# Side-chain changes in a nanobody against homoserine O-acetyltransferase

The surface that this nanobody covers on homoserine O-acetyltransferase from *Liquorilactobacillus* consists mostly of loops, together with a stretch of strand and a few helical residues. All structures and binding effects described here come from computation rather than experiment.

Target sequence: MKQKLLILNLMPNKLETEKQLNYVFKNNNENLEKTYIYLGTHHFKSIQPQSVKERYRSFKEIKFDYYDGLIVTGAPIEHIPFTEVDYWVEFKQLIEWTKKHCKKALLLCWAAQAGMYCIAKVPKRVCKEKLFGIYELTTYTTQHVLLQGMDDNICMPFSRYSTNEAKDLKPEKFNIIANSSIAGPTIIETKDRQFTFITGHPEYETQTLDQEYQRDLSKKRKIKQPVNYYTGCGNKVINTWSGYSQQLFQNWLGTL

Starting nanobody: QVQLVESGGALVQPGGSLRLSCAASGRTISDFNMRWYRQAPGKEREWVAYILFRDGYTLYEDSVKGRFTISRDDARNTVYLQMNSLKPEDTAVYYCAAQELTLSEEILYWGQGTQVTVSS

Structure prediction before any mutation:
């Protein structure tokens, strides 16, 4: 029997994010019944393909069902206070609903920060400069199910204008699984392990940070090159993270 | 199983210093995230400081930051809490704890506690 996976996709380019998720799901795709959703109060900035409009279901449409897992993607709104996001009230309702309707939840990047705020008022802090690049993680467990099959050299892409600080993750509410000295806490869970928060973009493909960099340059925005990303040979990129990302998603899907 | 025994609790005057020790046995502390908690009379046990095992990253509760220092000596299988500039509100039983995150659950191993009293 296939596992029922709900995906709230908050990213502006829906099809690109679907491709990224399918890549990290790898062979698990065959065992997943995926349902993509949107929040009815989300005002979309981008025109979406007709196939996305036809396939995506509203939260309202699915809220009486039970799911094995929920994944919530990031969103490019880190500089906006949570309470000023157009879909904030509905997002809070989804997080509360998740406690009773999903066995597990995995929240990425902005959604990780938003989820921790919903659960325990963990503040986000806007960065002076974009956190942008590939960062190595320090893990604080040797046995946790999420880290099975990995060595100590885990790394992950980051692309965000906000961060969390470990001091705001009270040990009564959260376990810190991994951290970066530059990016802050990177993998966090609730004490009951129902919610997992990943503050980076493990789903990013080899060229995604390059595409973001070139896009922002073309719009004459202030941005520096992604750290630890380009080789010294022109603009060549070697993907150091996707193997870890695939293993991390495989391990999480195994808990459903 | 890891066993933890705290020592070094004493009566001290305000402004004084004290070093608590937490000796571990049965298992090494090298794979544990180590913490200090305290419990004042009539209050719930609360977190004070912790030190993460891989990189020695430390965190402190706001009321003790800058005054208390957690450290570990893996060769002696011991964790320390150096307490400086002690205040009467630091009066409590201090507990050492070892955190283990297993495949399925979190386990906390507790010491018996050591009494610290700050009084003029």
């Amino acid at each position: 029997m296939k596992q029922k996976l709900l995906i709230l996709n908050l990213m502006p380019n829906k099809l690109e994010t679907e491709k990224q998720l399918n890549y990290v799901f790898k062979n698990n795709n065959e065992n997943l019944e995926k349902t993509y959703i949107y929040l009815g109060t989300h005002h979309f900035k981008s025109i979406q393909p007709q196939s996305v409009k036809e396939r995506y279901r509203s939260f309202k449409e699915i809220k009486f069902d039970y799911y094995d897992g929920l994944i919530v993607t990031g969103a490019p709104i880190e500089h906006i206070p949570f309470t000023e996001v157009d879909y904030w009230v509905e997002f809070k309702q989804l997080i509360e609903w998740t406690k009773k309707h999903c066995k597990k939840a995995l929240l990425l990047c902005w959604a990780a920060q938003a989820g921790m705020y919903c659960i325990a008022k963990v503040p986000k802090r806007v960065c002076k400069e974009k956190l942008f690049g590939i960062y190595e993680l320090t893990t604080y467990t040797t046995q946790h199910v999420l880290l099975q099959g990995m060595d100590d050299n885990i790394c992950m892409p980051f692309s965000r204008y906000s961060t969390n600080e470990a001091k705001d993750l009270k040990p009564e509410k959260f376990n810190i699984i991994a951290n970066s000295s530059i990016a802050g806490p990177t993998i966090i869970e609730t004490k009951d392990r129902q919610f997992t928060f990943i503050t980076g973009h493990p789903e990013y493909e080899t060229q995604t940070l390059d595409q973001e960099y070139q896009r922002d340059l073309s719009k004459k925005r202030k941005i520096k090159q992604p750290v630890n990303y380009y080789t010294g040979c022109g603009n060549k990129v070697i993907n150091t993270w996707s193997g870890y990302s695939q293993q991390l998603f495989q391990n999480w899907l195994g808990t459903l | 199983q890891v066993q933890l025994v705290e020592s070094g609790g004493a009566l001290v005057q305000p402004g004084g210093s004290l070093r608590l020790s937490c000796a571990a046995s049965g298992r090494t502390i090298s794979d544990f995230n180590m913490r200090w908690y305290r419990q004042a009379p009539g209050k719930e046990r609360e977190w004070v400081a912790y030190i993460l095992f891989r990189d020695g990253y430390t965190l402190y509760e706001d009321s003790v930051k800058g005054r208390f220092t957690i450290s570990r000596d893996d060769a002696r299988n011991t964790v320390y809490l150096q307490m400086n500039s002690l205040k009467p509100e630091d009066t409590a039983v201090y507990y050492c704890a070892a955190q283990e995150l297993t495949l399925s659950e979190e386990i906390l191993y507790w010491g018996q506690g050591t009494q610290v009293t700050v009084s003029s």

Residues are numbered sequentially along each chain, not by an antibody scheme. Each step alters the working design, the best variant so far, and is compared with it.

## 1. L52F

Leu52, in the binder's CDR2, rests against the target's Tyr140. With phenylalanine here, the nanobody is predicted to bind much worse. No reliable complex emerges, possibly because the larger ring lacks room among its present neighbours. Leucine stays.

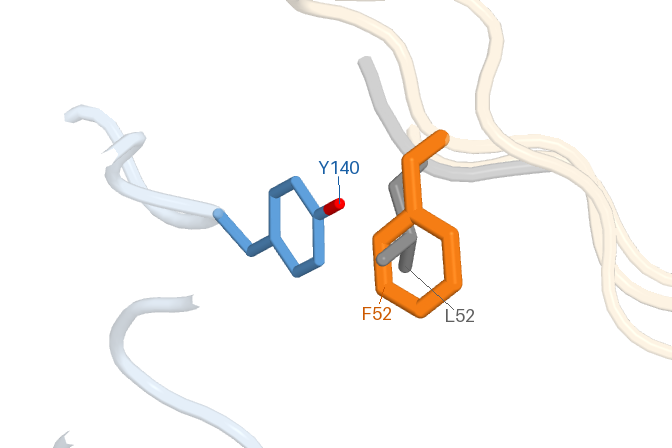
L52F beside the target's Tyr140, with the old side chain in gray, the new one in orange and the target in blue. The close-ups each come from a single predicted structure, whose polar contacts are dashed; the description keeps to bonds found in a majority of the models.

## 2. L103P

Proline replaces CDR3's Leu103, which lies against the target's Val145 and Gln148 and hydrogen-bonds through its backbone to Arg193. The predicted effect is strongly negative, and the change is dropped. The binding geometry is uncertain, but proline may restrict a backbone that takes part in the interface.

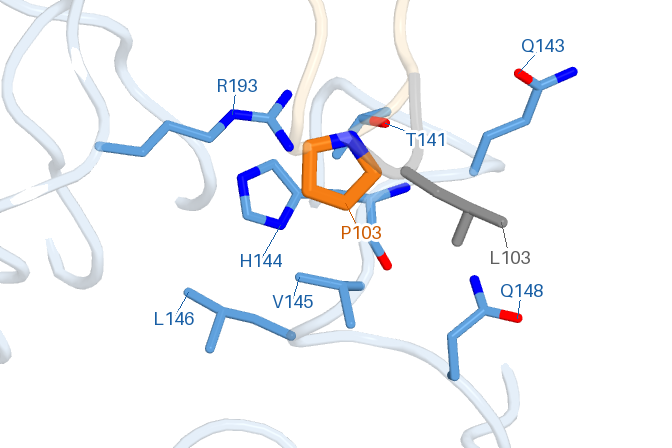
L103P laid onto the earlier design's pose, near target residues including Val145, Gln148 and Arg193.

## 3. Y50F and L103D

CDR2's Tyr50, which touches the target's Pro171, loses its hydroxyl, while the binder's Leu103, beside target Val145 and Gln148, becomes aspartate. The pair is predicted to bind far more weakly and is set aside. It cannot be placed with confidence. Aspartate may be too short to replace leucine's packing, although the missing hydroxyl could also be responsible.

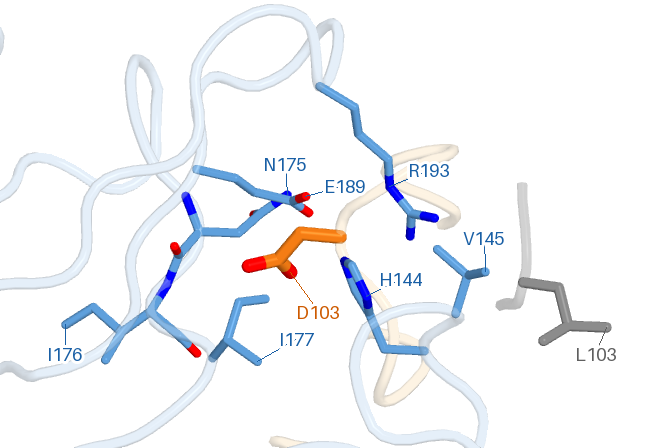
L103D overlaid on the earlier pose, with target residues including His144, Val145 and Arg193.

## 4. D55E

Asp55 in CDR2 contacts the target's Thr138 and Tyr140 and hydrogen-bonds to the latter. Lengthening it to glutamate has a large negative predicted effect, so aspartate remains. No dependable pose results. Since the charge is the same, reach and shape probably matter here.

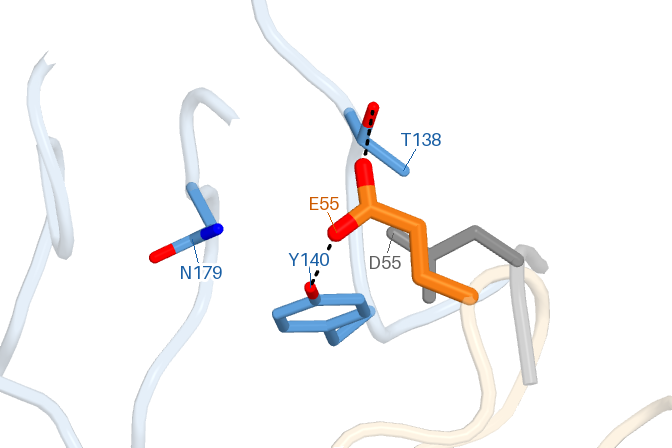
D55E with the target's Thr138, Tyr140 and Asn179.

## 5. Y50L and R54N

Leucine replaces the binder's Tyr50, next to target Pro171. Asparagine replaces CDR2's Arg54, which lies against the target's Thr138 and Tyr140 and forms a salt bridge with Asp152. This variant is predicted to bind much worse and is discarded. Its contacts are unresolved, and the loss of the charge cannot be separated from the loss of the ring.

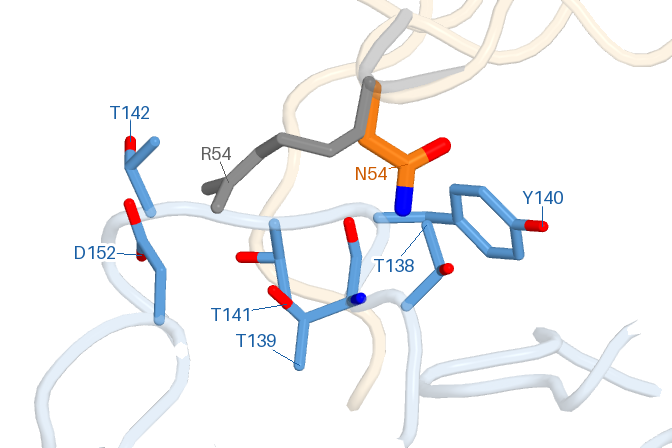
R54N set on the earlier pose, near the target's Thr138 to Thr142 and Asp152.

## 6. D55Y

The binder's Asp55, hydrogen-bonded to target Tyr140, now becomes tyrosine. Predicted binding is far weaker, and the working design stands. The model settles on no clear arrangement; a bulky ring may not fit where the small carboxylate sits.

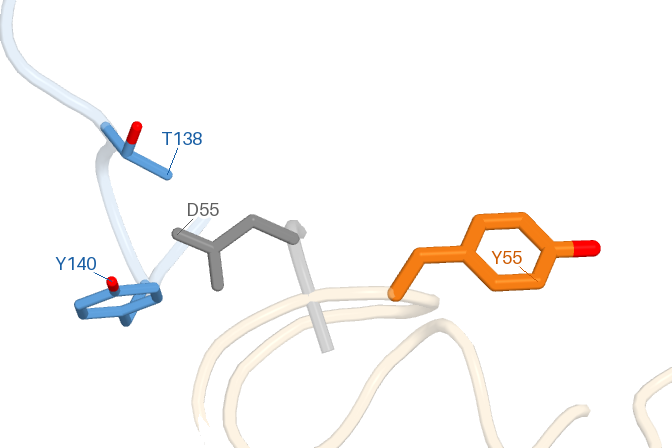
D55Y superimposed on the earlier pose, beside the target's Thr138 and Tyr140.

## 7. R54Y

The binder's Arg54, salt-bridged to target Asp152, is changed alone to tyrosine. The predicted effect is strongly negative, so arginine is kept. No trustworthy pose is found. Tyrosine offers a broad packing surface, but presumably cannot stand in for the positive charge.

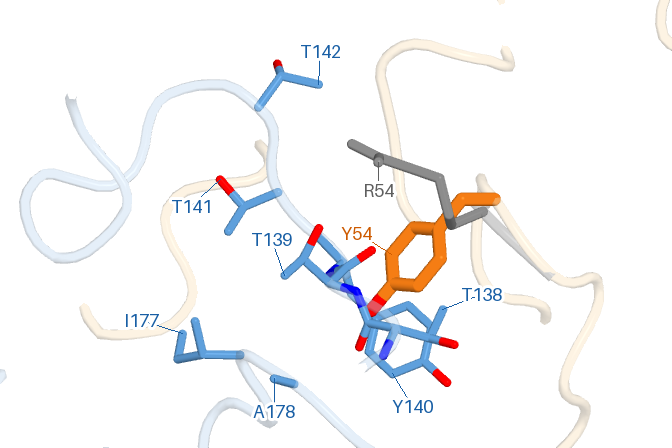
R54Y laid onto the earlier pose, with the target's Thr138 to Thr142, Ile177 and Ala178.

## 8. R54S

Serine takes the place of the same arginine, next to the target's Thr138, Tyr140 and Asp152. The nanobody is predicted to bind far more weakly, and the change is not retained. Its placement is uncertain, but a short, neutral side chain would be expected to give up both the packing and the salt bridge.

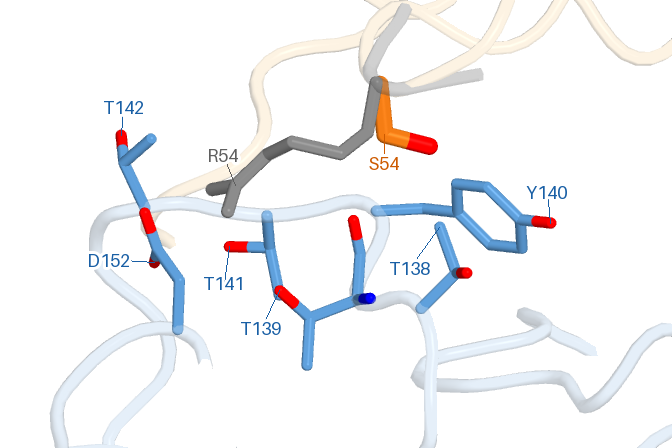
R54S on the earlier pose, alongside the target's Thr138 to Thr142 and Asp152.

## 9. F32Y and L103E

CDR1's Phe32, which has no lasting contact with the target, becomes tyrosine. The binder's Leu103, against target Val145 and Gln148, becomes glutamate. The variant is predicted to bind better, and both changes enter the working design.

Glu103 still touches the target's Val145 and keeps its backbone bond to Arg193. It adds a hydrogen bond to Gln148 and a backbone-to-backbone bond with Gln143. Glutamate may be long enough to pack while presenting a polar tip, which the aspartate of step 3 might not manage. Tyr32 makes no steady contact, so Glu103 is the likelier contributor, although neither change is tested alone.

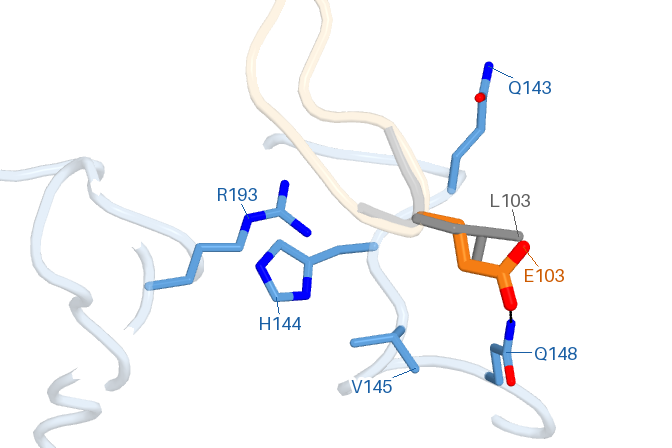
L103E among the target's Gln143, His144, Val145, Gln148 and Arg193.

## 10. R54Q

In the new working design, Arg54 hydrogen-bonds to the target's Thr139 as well as contacting Thr138, Tyr140 and Asp152. Substituting glutamine has a large negative predicted effect, and arginine stays. The complex is poorly defined, which suggests that a fairly long polar side chain is insufficient without the charge.

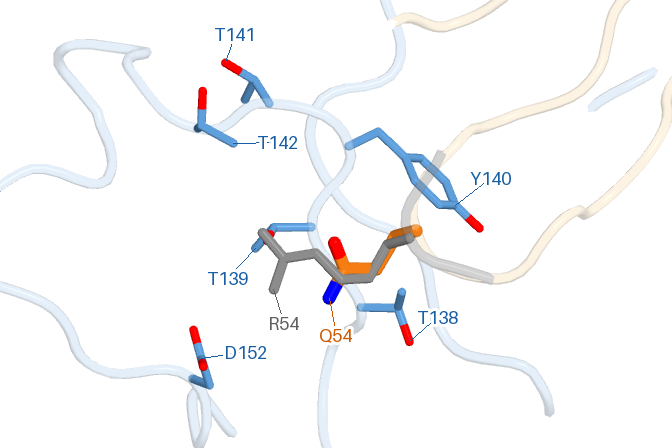
R54Q with the target's Thr138 to Thr142 and Asp152.

## 11. R54S

Serine again replaces the binder's Arg54, partner of target Thr139 and Asp152, now with Tyr32 and Glu103 in the nanobody. The result is predicted to bind much worse and is dropped. It has no reliable pose, so the changes of step 9 apparently cannot compensate for losing arginine.

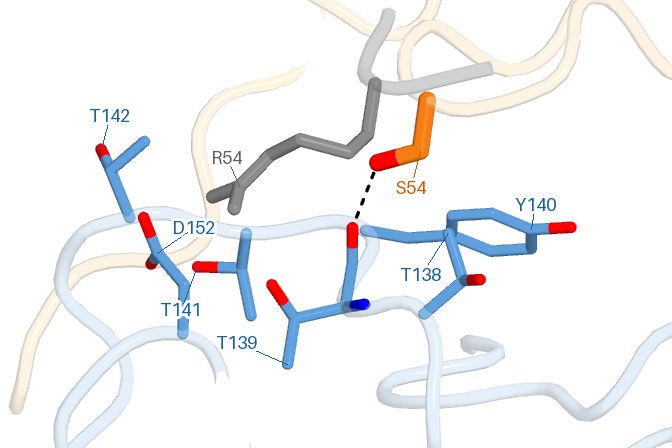
R54S beside the target's Thr138 to Thr142 and Asp152.

## 12. Y57L

Tyr57 in CDR2, which leans on the target's helical Ala166, becomes leucine. The nanobody is predicted to bind far more tightly, and this variant becomes the working design.

Leu57 only grazes the target's Tyr140, Ala166 and Asn179. Elsewhere, the binder's Glu103 gains a backbone-to-backbone bond with target Val145, and its Arg54 stops packing against target Tyr140. These contacts do not readily explain so large a gain, though removing the ring may relieve crowding around CDR2.

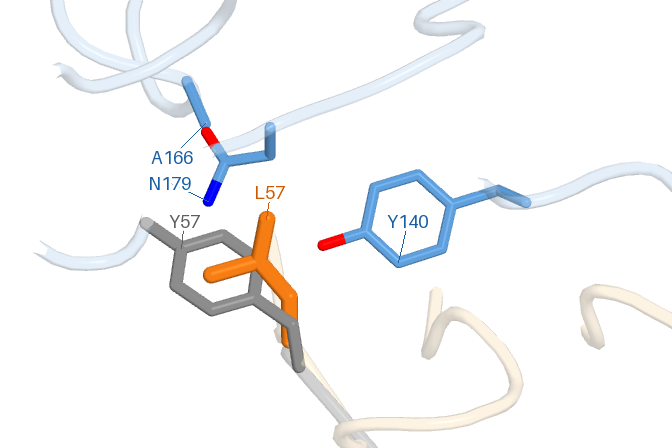
Y57L with the target's Tyr140, Ala166 and Asn179.

## 13. L52F

The binder's Leu52, still against target Tyr140, is again changed to phenylalanine. This time the predicted effect is positive, and the change is carried forward.

Phe52 contacts both Tyr140 and the strand residue Ile176 of the target, and the binder's Leu57 now settles against Tyr140 too. The contrast with step 1 shows that a substitution depends on its surroundings. The smaller residue at position 57 plausibly leaves room for the ring, although positions 32 and 103 also differ between the two steps.

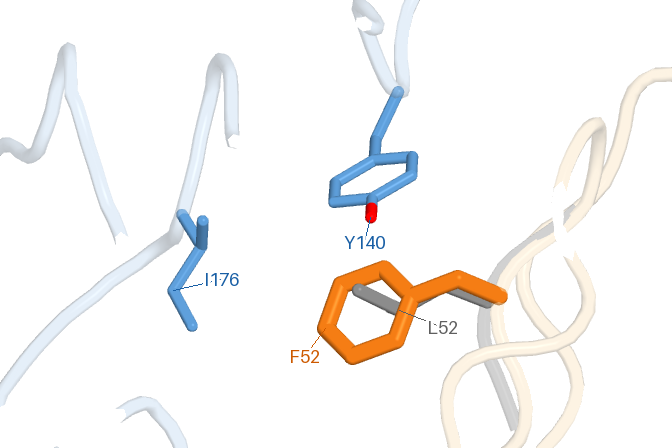
L52F with the target's Tyr140 and Ile176.

## 14. R54Y

Tyrosine replaces the binder's Arg54, which now touches the target's Thr138, hydrogen-bonds to the backbone and side chain of Thr139, and pairs with Asp152. Predicted binding is much weaker, so the working design is unchanged. No convincing complex forms in the model, probably because tyrosine cannot reproduce this polar network.

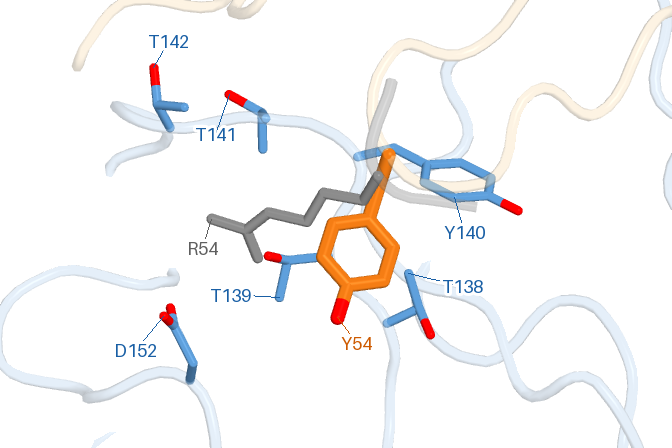
R54Y near the target's Thr138 to Thr142 and Asp152.

## 15. R54Y and D55M

The same replacement of Arg54, beside target Thr139 and Asp152, is combined with methionine in place of the binder's Asp55, which bonds to target Tyr140. Together they have a strongly negative predicted effect, and neither is kept. The pose is undetermined. Because R54Y alone is enough for a large loss, little can be inferred about methionine.

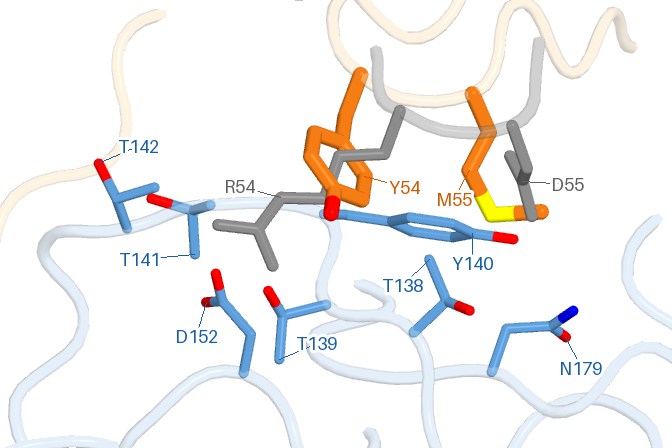
R54Y and D55M with the target's Thr138 to Thr142, Asp152 and Asn179.

## 16. L101Y

Leu101 in CDR3 sits against the target's Thr141 and Asn175, with its backbone hydrogen-bonded to Thr141. With tyrosine here, the nanobody is predicted to bind worse, and leucine is retained.

Tyr101 keeps that packing, reaches the target's His144 and Ile177, and hydrogen-bonds to Asn175, while the binder's Leu57 gains contact with target Ala166. However, the backbone bond to Thr141 disappears. So do the bonds from the binder's Gln99 to target Asn175, and from its Glu100 and the Glu103 backbone to target Gln143. The ring seems to gain its contacts at the expense of the rest of the loop.

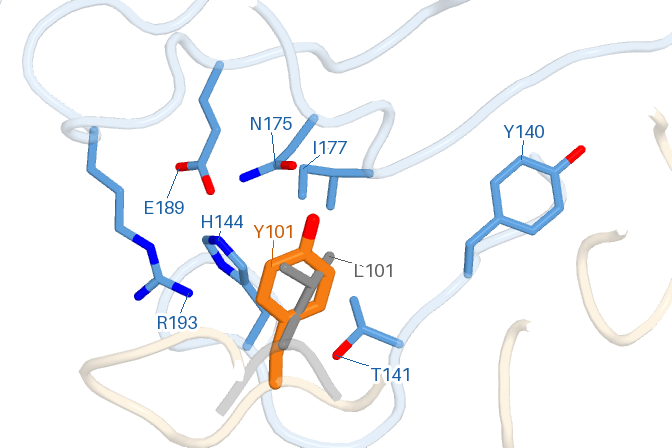
L101Y among target residues including Thr141, His144, Asn175 and Ile177.

## The resulting design and what the target favors

The best design overall is that of step 13, carrying F32Y, L52F, Y57L and L103E. It is predicted to bind far better than the start, and its interface is modelled with confidence.

Final nanobody: QVQLVESGGALVQPGGSLRLSCAASGRTISDYNMRWYRQAPGKEREWVAYIFFRDGLTLYEDSVKGRFTISRDDARNTVYLQMNSLKPEDTAVYYCAAQELTESEEILYWGQGTQVTVSS

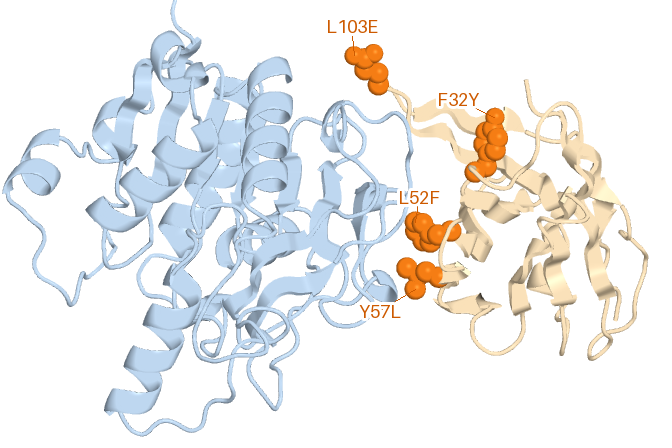
The whole final complex, with the target in pale blue, the binder in pale orange and the side chains that differ from the start as orange spheres.

In CDR2, the predictions favor arginine at position 54, to engage the target's Thr139 and Asp152, and a short aspartate at 55, to bond with Tyr140. That target tyrosine is also met by the binder's hydrophobic Phe52, Phe53 and Leu57, with phenylalanine at 52 favored only in the background containing Leu57. The binder's Trp47 and Tyr50 cover target Pro171, although neither is tested alone.

In CDR3, the predictions favor leucine at 101 and probably glutamate at 103. These sit within a hydrogen-bond network reaching the target's Thr141, Gln143, Gln148, Asn175 and Arg193, much of it through the binder's backbone. Salt bridges from the binder's Asp62 and Glu106 to the target's Lys170 and Lys191, respectively, are modelled but untested.

The predictions argue against neutral replacements for Arg54, longer or bulkier residues at 55, proline at 103, and a tyrosine at 101 whose extra contacts come with the loss of existing hydrogen bonds.